Q: What surface of the bacterial transcriptional regulator SarZ does this 66-residue minibinder cover?

The target sequence is MNTGDIISLISKISEKTNKFIINEMKSFGIKDLAPSHGDILFVLLKNEKLTMKEISEKINKDKSTVTALIDKLIKHGYVEKTRDFKDNRVVFVTLTKKGRELKPLFEAISHNLLSTAYKDINEEESEELLKTLVKLYNNF

The starting binder is MKKHKLSSKRYLEVILAVVKASAPRVRSGKMSLEELLDMVKQALERAEEEGPDFDPQKFAEDYFNQ

The predicted pose of the binder on its target:
Amino acid sequence: MNTGDIISLISKISEKTNKFIINEMKSFGIKDLAPSHGDILFVLLKNEKLTMKEISEKINKDKSTVTALIDKLIKHGYVEKTRDFKDNRVVFVTLTKKGRELKPLFEAISHNLLSTAYKDINEEESEELLKTLVKLYNNF
Amino acid sequence: MKKHKLSSKRYLEVILAVVKASAPRVRSGKMSLEELLDMVKQALERAEEEGPDFDPQKFAEDYFNQ
């Protein structure tokens, strides 16, 4: 493996991350959701409310994809839409009480993922990795 | 009644012990998400009541042996 393999390696790491998250969700009884649903739940746990555009930006998915993901989360009762009282065209997405109750489980998922991914990687290494990955990200 | 505020590290420790012990039953369908969330709530309440003496591993073992 050499530096020419980095783009392929990023793809493989993403696949491994998705499989890890799906397995964790099964262990916690969170069913019928994809990793991208988990991504939305994570950002909503950290932000009281977000517009569809803000969610799209935070999880790096187009609007039609985010719409489909949100619709399934609404079907499961984890998420709801509300309108801004000042501008009726603005729709916010928020967690329901049922969705907020998942917080401890998603905190456990996040902990387990990061502990697994960064095993034997120190702070200096992770900071350099971040700098390089941001450069790669910005070249597209 | 004495209540102990949980550090972020302790909070995670309690949750991780509960979910690890519960995972086989949840995966097999013997324990629901709702039951898991209730067990987590009970464990966190016990940890706040008992403070540093609370043993989340023992709590989880006792939960399934009763």
């Amino acid at each position: 493996m050499n530096t020419g393999d980095i783009i392929s390696l990023i793809s493989k790491i993403s696949e491994k991350t998705n499989k890890f998250i799906i397995n964790e969700m099964k262990s916690f009884g969170i069913k019928d959701l994809a990793p991208s649903h988990g991504d939305i739940l994570f950002v909503l746990l950290k932000n009281e409310k977000l517009t569809m555009k803000e969610i799209s930006e935070k999880i790096n998915k187009d609007k039609s994809t985010v719409t489909a993901l949100i619709d399934k989360l609404i079907k499961h009762g984890y998420v709801e839409k509300t309108r801004d009282f000042k501008d009726n065209r603005v729709v916010f997405v928020t967690l329901t009480k049922k969705g907020r109750e998942l917080k401890p489980l998603f905190e456990a998922i996040s902990h387990n993922l990061l502990s697994t991914a960064y095993k034997d990687i120190n702070e200096e290494e992770s900071e350099e990795l971040l700098k390089t990955l941001v450069k790669l990200y910005n070249n597209f | 009644m004495k209540k102990h505020k949980l550090s972020s590290k302790r909070y995670l420790e309690v949750i991780l012990a509960v979910v690890k012990a519960s995972a086989p039953r949840v995966r097999s369908g013997k324990m629901s998400l709702e039951e898991l969330l209730d067990m987590v709530k009970q464990a966190l309440e016990r940890a706040e009541e008992e403070g540093p003496d609370f043993d989340p591993q023992k709590f989880a073992e006792d939960y399934f042996n009763q």

A: The binder's first two helices cover target residues Lys26 to Ile30, where a helix runs into a loop, and a helical stretch from Arg100 to Asn112. All structures and outcomes here are computed, with no binder made or measured.

Q: The first round swaps binder leucine 36 to aspartate, in helix 2. The leucine rests on target Phe28 and Leu105. What happens?

A: Computed binding is about unchanged, so the starting design stays. Aspartate only grazes those residues, suggesting that the leucine's packing is dispensable.

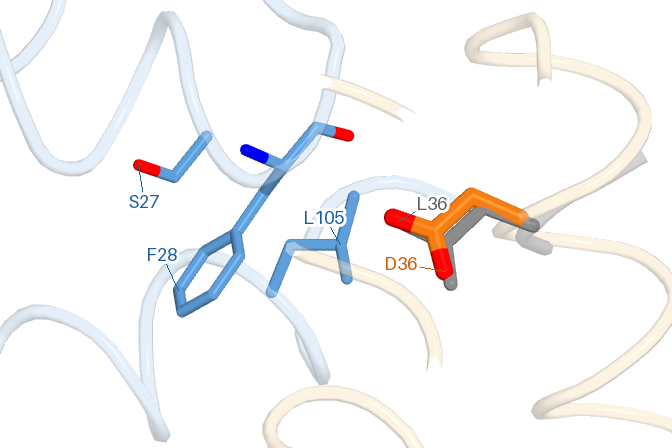
Leucine 36 to aspartate beside target Phe28 and Leu105, with the old side chain gray, the new one orange and target residues blue. The close-ups each come from a single predicted structure, whose polar contacts are dashed; a bond that most other predictions lack is treated as absent in the text.

Q: What about the same leucine 36 to asparagine?

A: This is predicted to improve binding and becomes the best design so far. Asparagine hydrogen-bonds to the backbone of target Phe28. Its amide can donate a hydrogen bond where aspartate cannot, which may explain the difference.

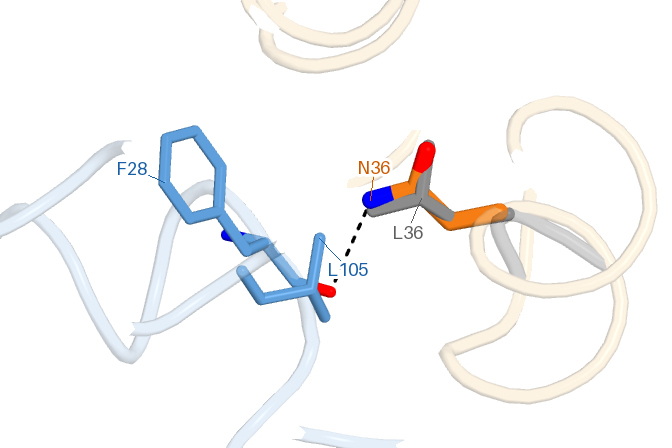
Leucine 36 to asparagine beside target Phe28 and Leu105.

Q: In helix 1, binder Leu16 lies against target Ala108 and His111. How does leucine 16 to asparagine fare?

A: The calculation disfavors it. A hydrogen bond to target Asn112 replaces the packing, apparently a poor trade.

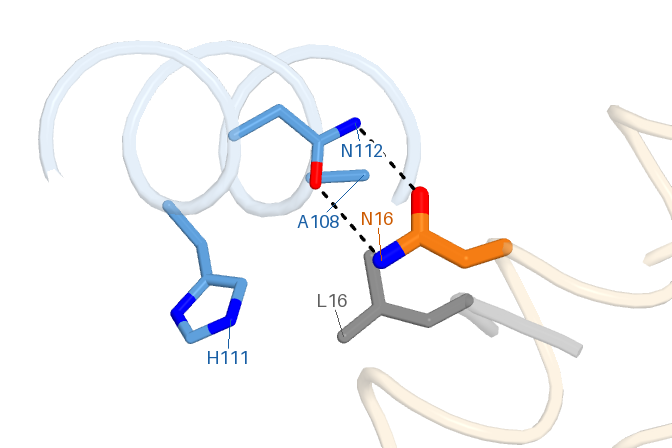
Leucine 16 to asparagine near target Ala108, His111 and Asn112.

Q: Binder Tyr11, in helix 1, hydrogen-bonds to target Glu107. What does tyrosine 11 to threonine do?

A: Predicted binding hardly moves, and tyrosine stays. Threonine makes no lasting contact, so that bond seems to contribute little.

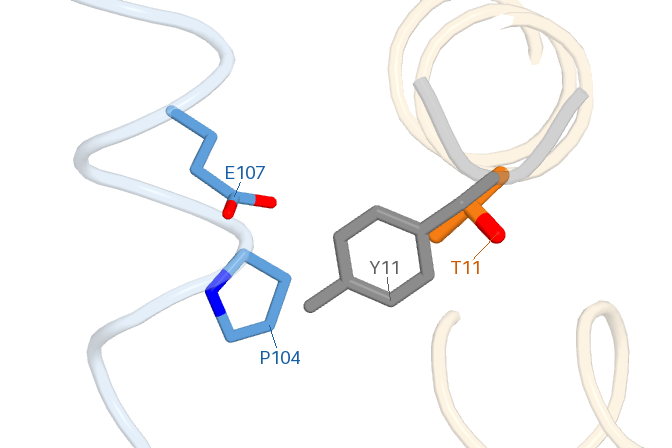
Tyrosine 11 to threonine near target Pro104 and Glu107.

Q: Next come isoleucine 15 to valine in helix 1 and glutamate 34 to arginine in helix 2. The isoleucine touches target Pro104, while the glutamate has no steady partner. What follows?

A: Computed binding goes up, and both swaps are carried forward. Valine still touches Pro104, now joined by binder Tyr11, while arginine finds no stable contact. Better packing or a more suitable charge could be responsible, but the round cannot separate them.

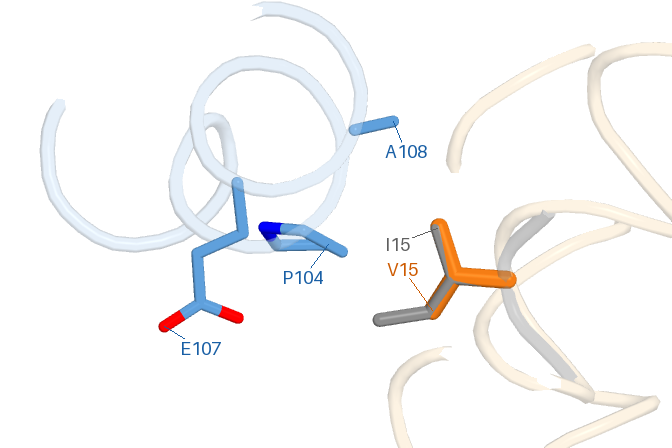
Isoleucine 15 to valine near target Pro104, Glu107 and Ala108.

Q: Binder Leu12, in helix 1, touches target His111, and binder Leu33, in helix 2, touches target Gly29 and Leu102. What about leucine 12 to phenylalanine with leucine 33 to serine?

A: The pair is predicted to impair binding severely. No reliable bound arrangement emerges, so contacts cannot show which swap is responsible.

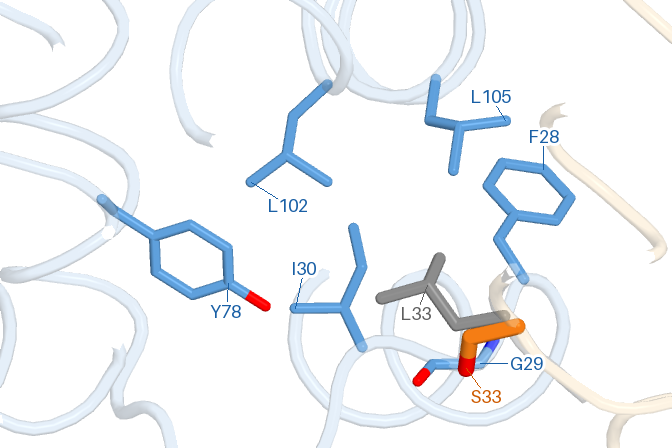
Leucine 33 to serine, overlaid on the earlier design's pose, near target Gly29, Ile30 and Leu102.

Q: And leucine 33 to asparagine alone, at that same contact?

A: Computed binding drops sharply, again without a trustworthy placement. This patch of the target probably needs the leucine's nonpolar packing.

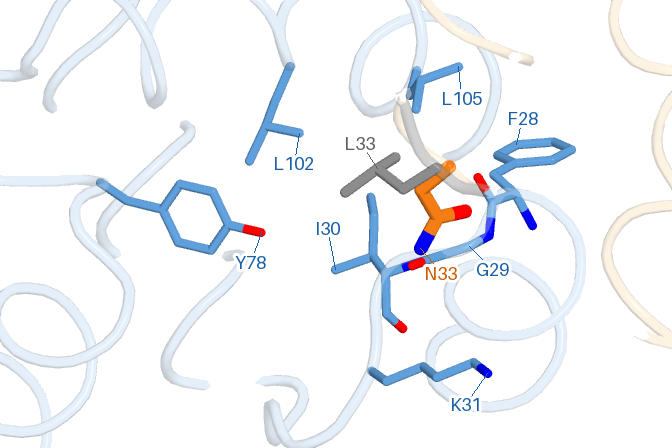
Leucine 33 to asparagine, overlaid on the earlier design's pose, near target Gly29, Ile30 and Leu102.

Q: Returning to both leucines, what about leucine 12 to alanine with leucine 33 to tryptophan?

A: The calculation strongly disfavors this, and the binder's position is uncertain. Tryptophan may be too bulky, or alanine too short to reach target His111.

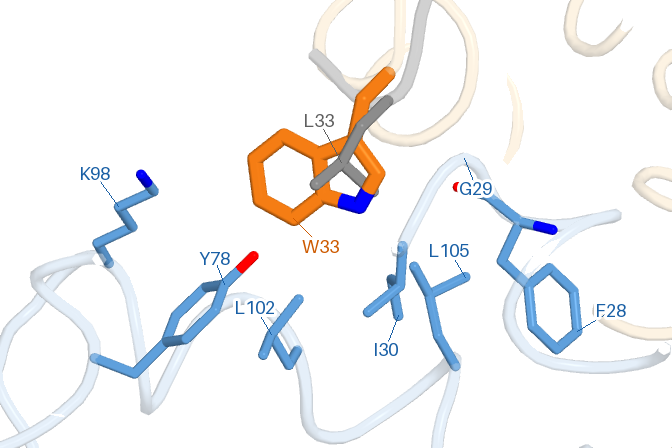
Leucine 33 to tryptophan near target Gly29, Tyr78 and Leu102.

Q: Binder Val15 sits on target Pro104. What comes of valine 15 to proline?

A: Computed binding falls steeply. Proline keeps the contact, though binder Tyr11 loses its packing there. Lacking a backbone amide hydrogen, proline probably disturbs helix 1.

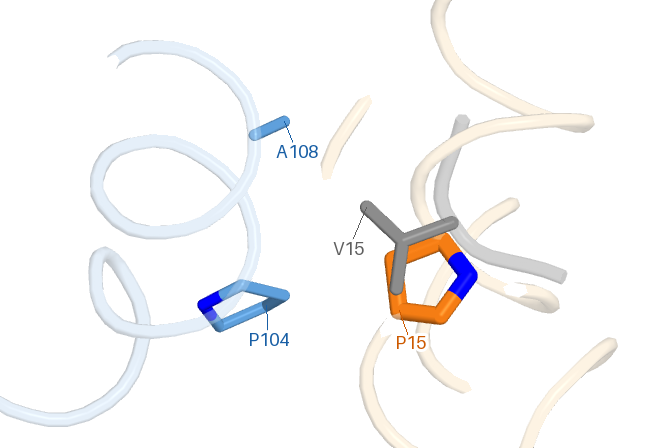
Valine 15 to proline near target Pro104 and Ala108.

Q: How about tyrosine 11 to histidine with leucine 33 to phenylalanine? The tyrosine meets target Pro104 and Glu107, and the leucine meets target Gly29 and Leu102.

A: Together they are predicted to impair binding greatly, leaving no dependable complex. Since threonine is tolerated at position 11, suspicion falls on position 33, though neither swap is isolated.

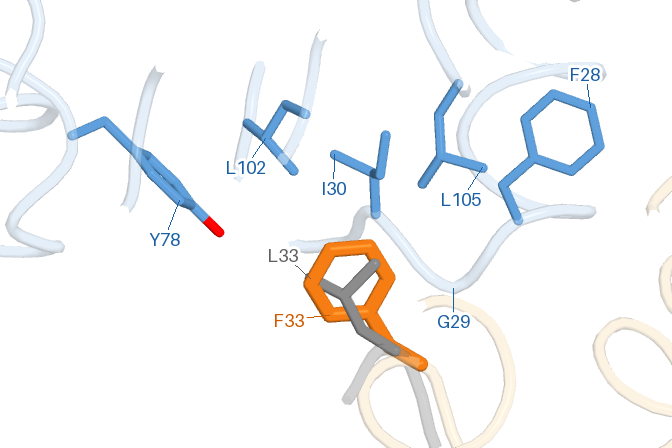
Leucine 33 to phenylalanine near target Gly29, Tyr78 and Leu102.

Q: Binder Arg34 has no steady target partner at this stage. What does arginine 34 to isoleucine do?

A: Computed binding goes down. Isoleucine has no partner either, so contacts do not explain it. Losing a positive charge near target Glu101 is one possibility.

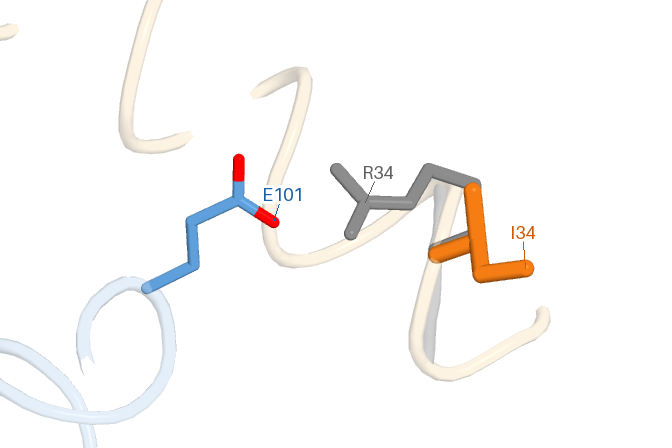
Arginine 34 to isoleucine near target Glu101.

Q: Binder Val19, in helix 1, leans on target Phe28. What about valine 19 to proline with arginine 34 to valine?

A: This round is heavily disfavored. Proline touches target Phe28 and Leu105, the new valine has no steady contact, and binder Tyr11 slips off target Pro104. Helix distortion and the lost charge could both contribute.

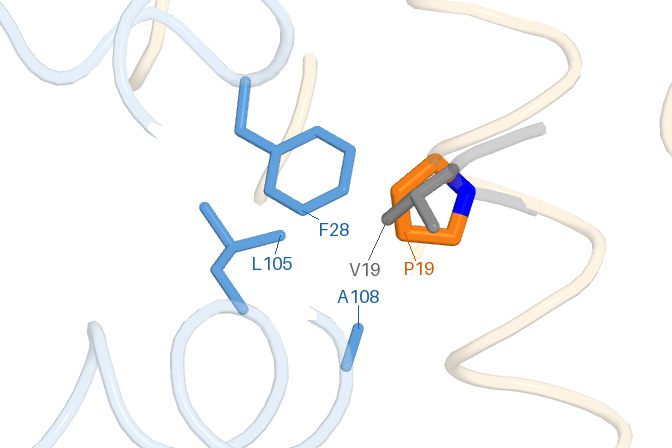
Valine 19 to proline near target Phe28, Leu105 and Ala108.

Q: In the best design so far, binder Leu16 still meets target Ala108 and His111. How does leucine 16 to asparagine fare in this setting?

A: Once more it is predicted to impair binding. The hydrogen bond to target Asn112 returns, and again seems not to repay the lost packing.

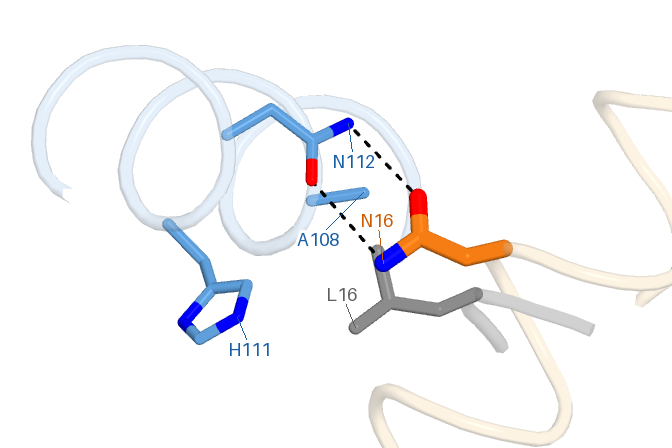
Leucine 16 to asparagine beside target Ala108, His111 and Asn112.

Q: Binder Lys41, in helix 2, makes no lasting target contact. What about lysine 41 to tyrosine?

A: The calculation favors it, making this the best design so far. Tyrosine lies against target Glu101 and Pro104 and hydrogen-bonds to the Glu101 backbone. Its ring and hydroxyl probably help by extending the interface.

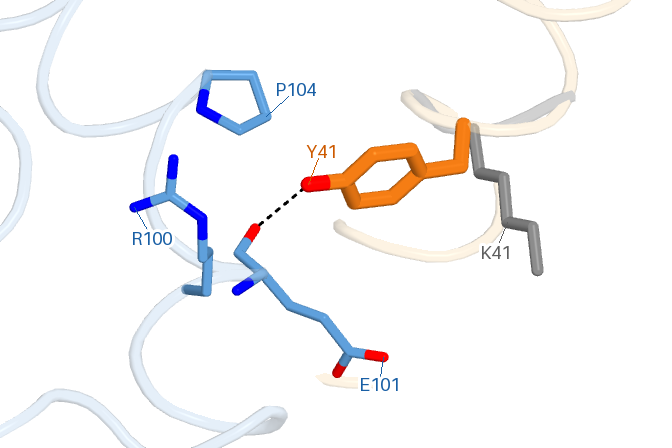
Lysine 41 to tyrosine near target Arg100, Glu101 and Pro104.

Q: Back at target Ala108 and His111, what does binder leucine 16 to phenylalanine do?

A: Computed binding declines. The ring keeps both contacts and adds target Asn112, so the contacts give no clear cause. Leucine's shape may simply fit better.

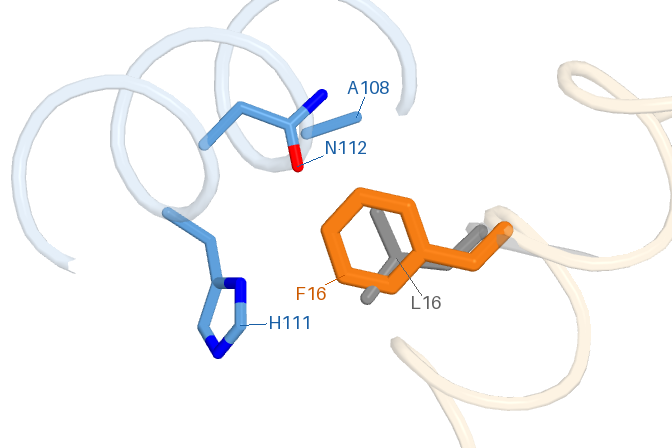
Leucine 16 to phenylalanine near target Ala108, His111 and Asn112.

Q: What about that leucine 16 to histidine, with arginine 27 to alanine in helix 1? The arginine touches and hydrogen-bonds to target Ser27.

A: The pair is strongly disfavored by the calculation. Histidine keeps target His111 and bonds to Asn112 but loses Ala108, while alanine gives up target Ser27. Either loss could matter.

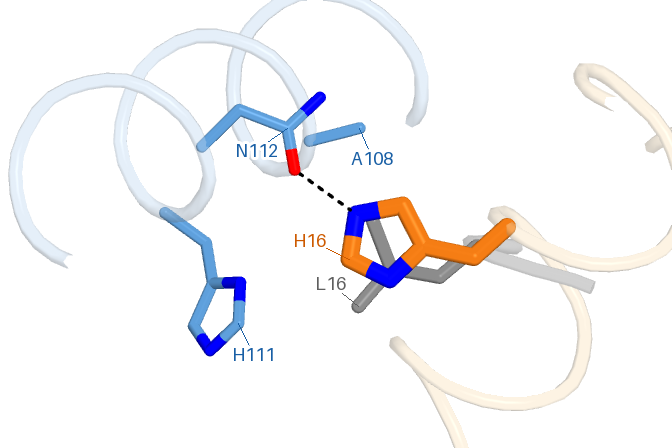
Leucine 16 to histidine near target Ala108, His111 and Asn112.

Q: Binder Val26, in helix 1, nestles against target Ser27 and Phe28. How does valine 26 to leucine fare?

A: It is predicted to impair binding. Leucine keeps both contacts and also reaches target Gly29, so the cause is unclear, though the longer side chain may fit awkwardly.

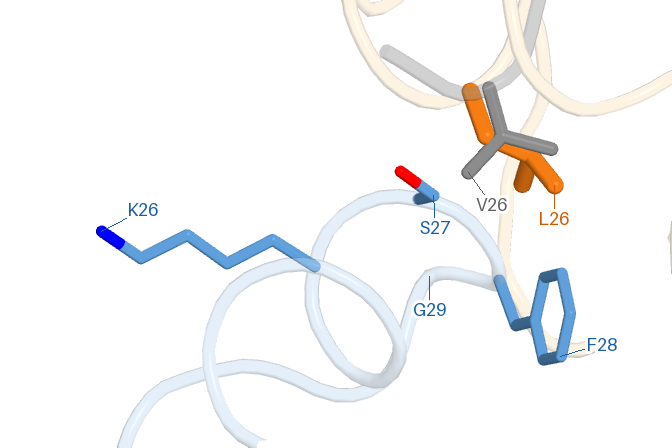
Valine 26 to leucine near target Ser27, Phe28 and Gly29.

Q: And that valine 26 to isoleucine, with tyrosine 41 to lysine, where the tyrosine holds target Glu101 and Pro104?

A: Computed binding goes down. Isoleucine keeps the valine's contacts, but lysine loses the tyrosine's. Undoing a favored swap probably contributes, and isoleucine's own effect is unknown.

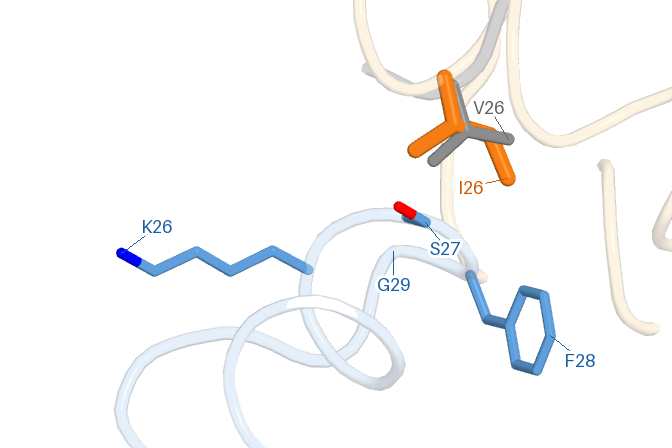
Valine 26 to isoleucine near target Ser27, Phe28 and Gly29.

Q: Which design comes out best overall?

A: The one combining leucine 36 to asparagine, isoleucine 15 to valine, glutamate 34 to arginine and lysine 41 to tyrosine. Its predicted binding is far better than the starting design's, and its confidently modelled interface includes a salt bridge from binder Arg34 to target Glu101.

Its sequence is MKKHKLSSKRYLEVVLAVVKASAPRVRSGKMSLRENLDMVYQALERAEEEGPDFDPQKFAEDYFNQ

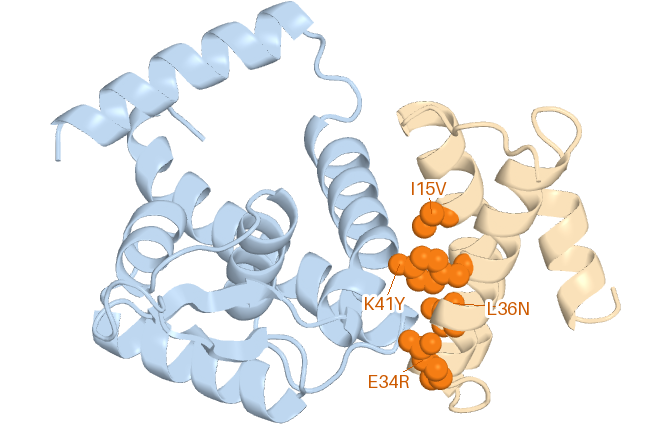
The whole final complex, with the target pale blue, the binder pale orange and side chains that differ from the start as orange spheres.

Q: What does this target want from a binder?

A: The predictions favor a core of modestly sized nonpolar side chains. Binder Leu33 covers target Gly29 and Leu102, and every variant replacing it fares far worse. Binder Leu16 suits target Ala108 and His111, binder Val19 and Val26 cover target Phe28, and binder Val15 meets target Pro104.

Around that core, they favor hydrogen bonds to the target backbone, from binder Asn36 to Phe28 and from binder Tyr41 to Glu101, plus arginine at binder position 34. Binder Arg27 may be worth keeping, while position 11 looks more forgiving.

They argue against proline in helix 1, asparagine in place of binder Leu16 or Leu33, and extra bulk at binder positions 16 and 26, even when it touches more of the target.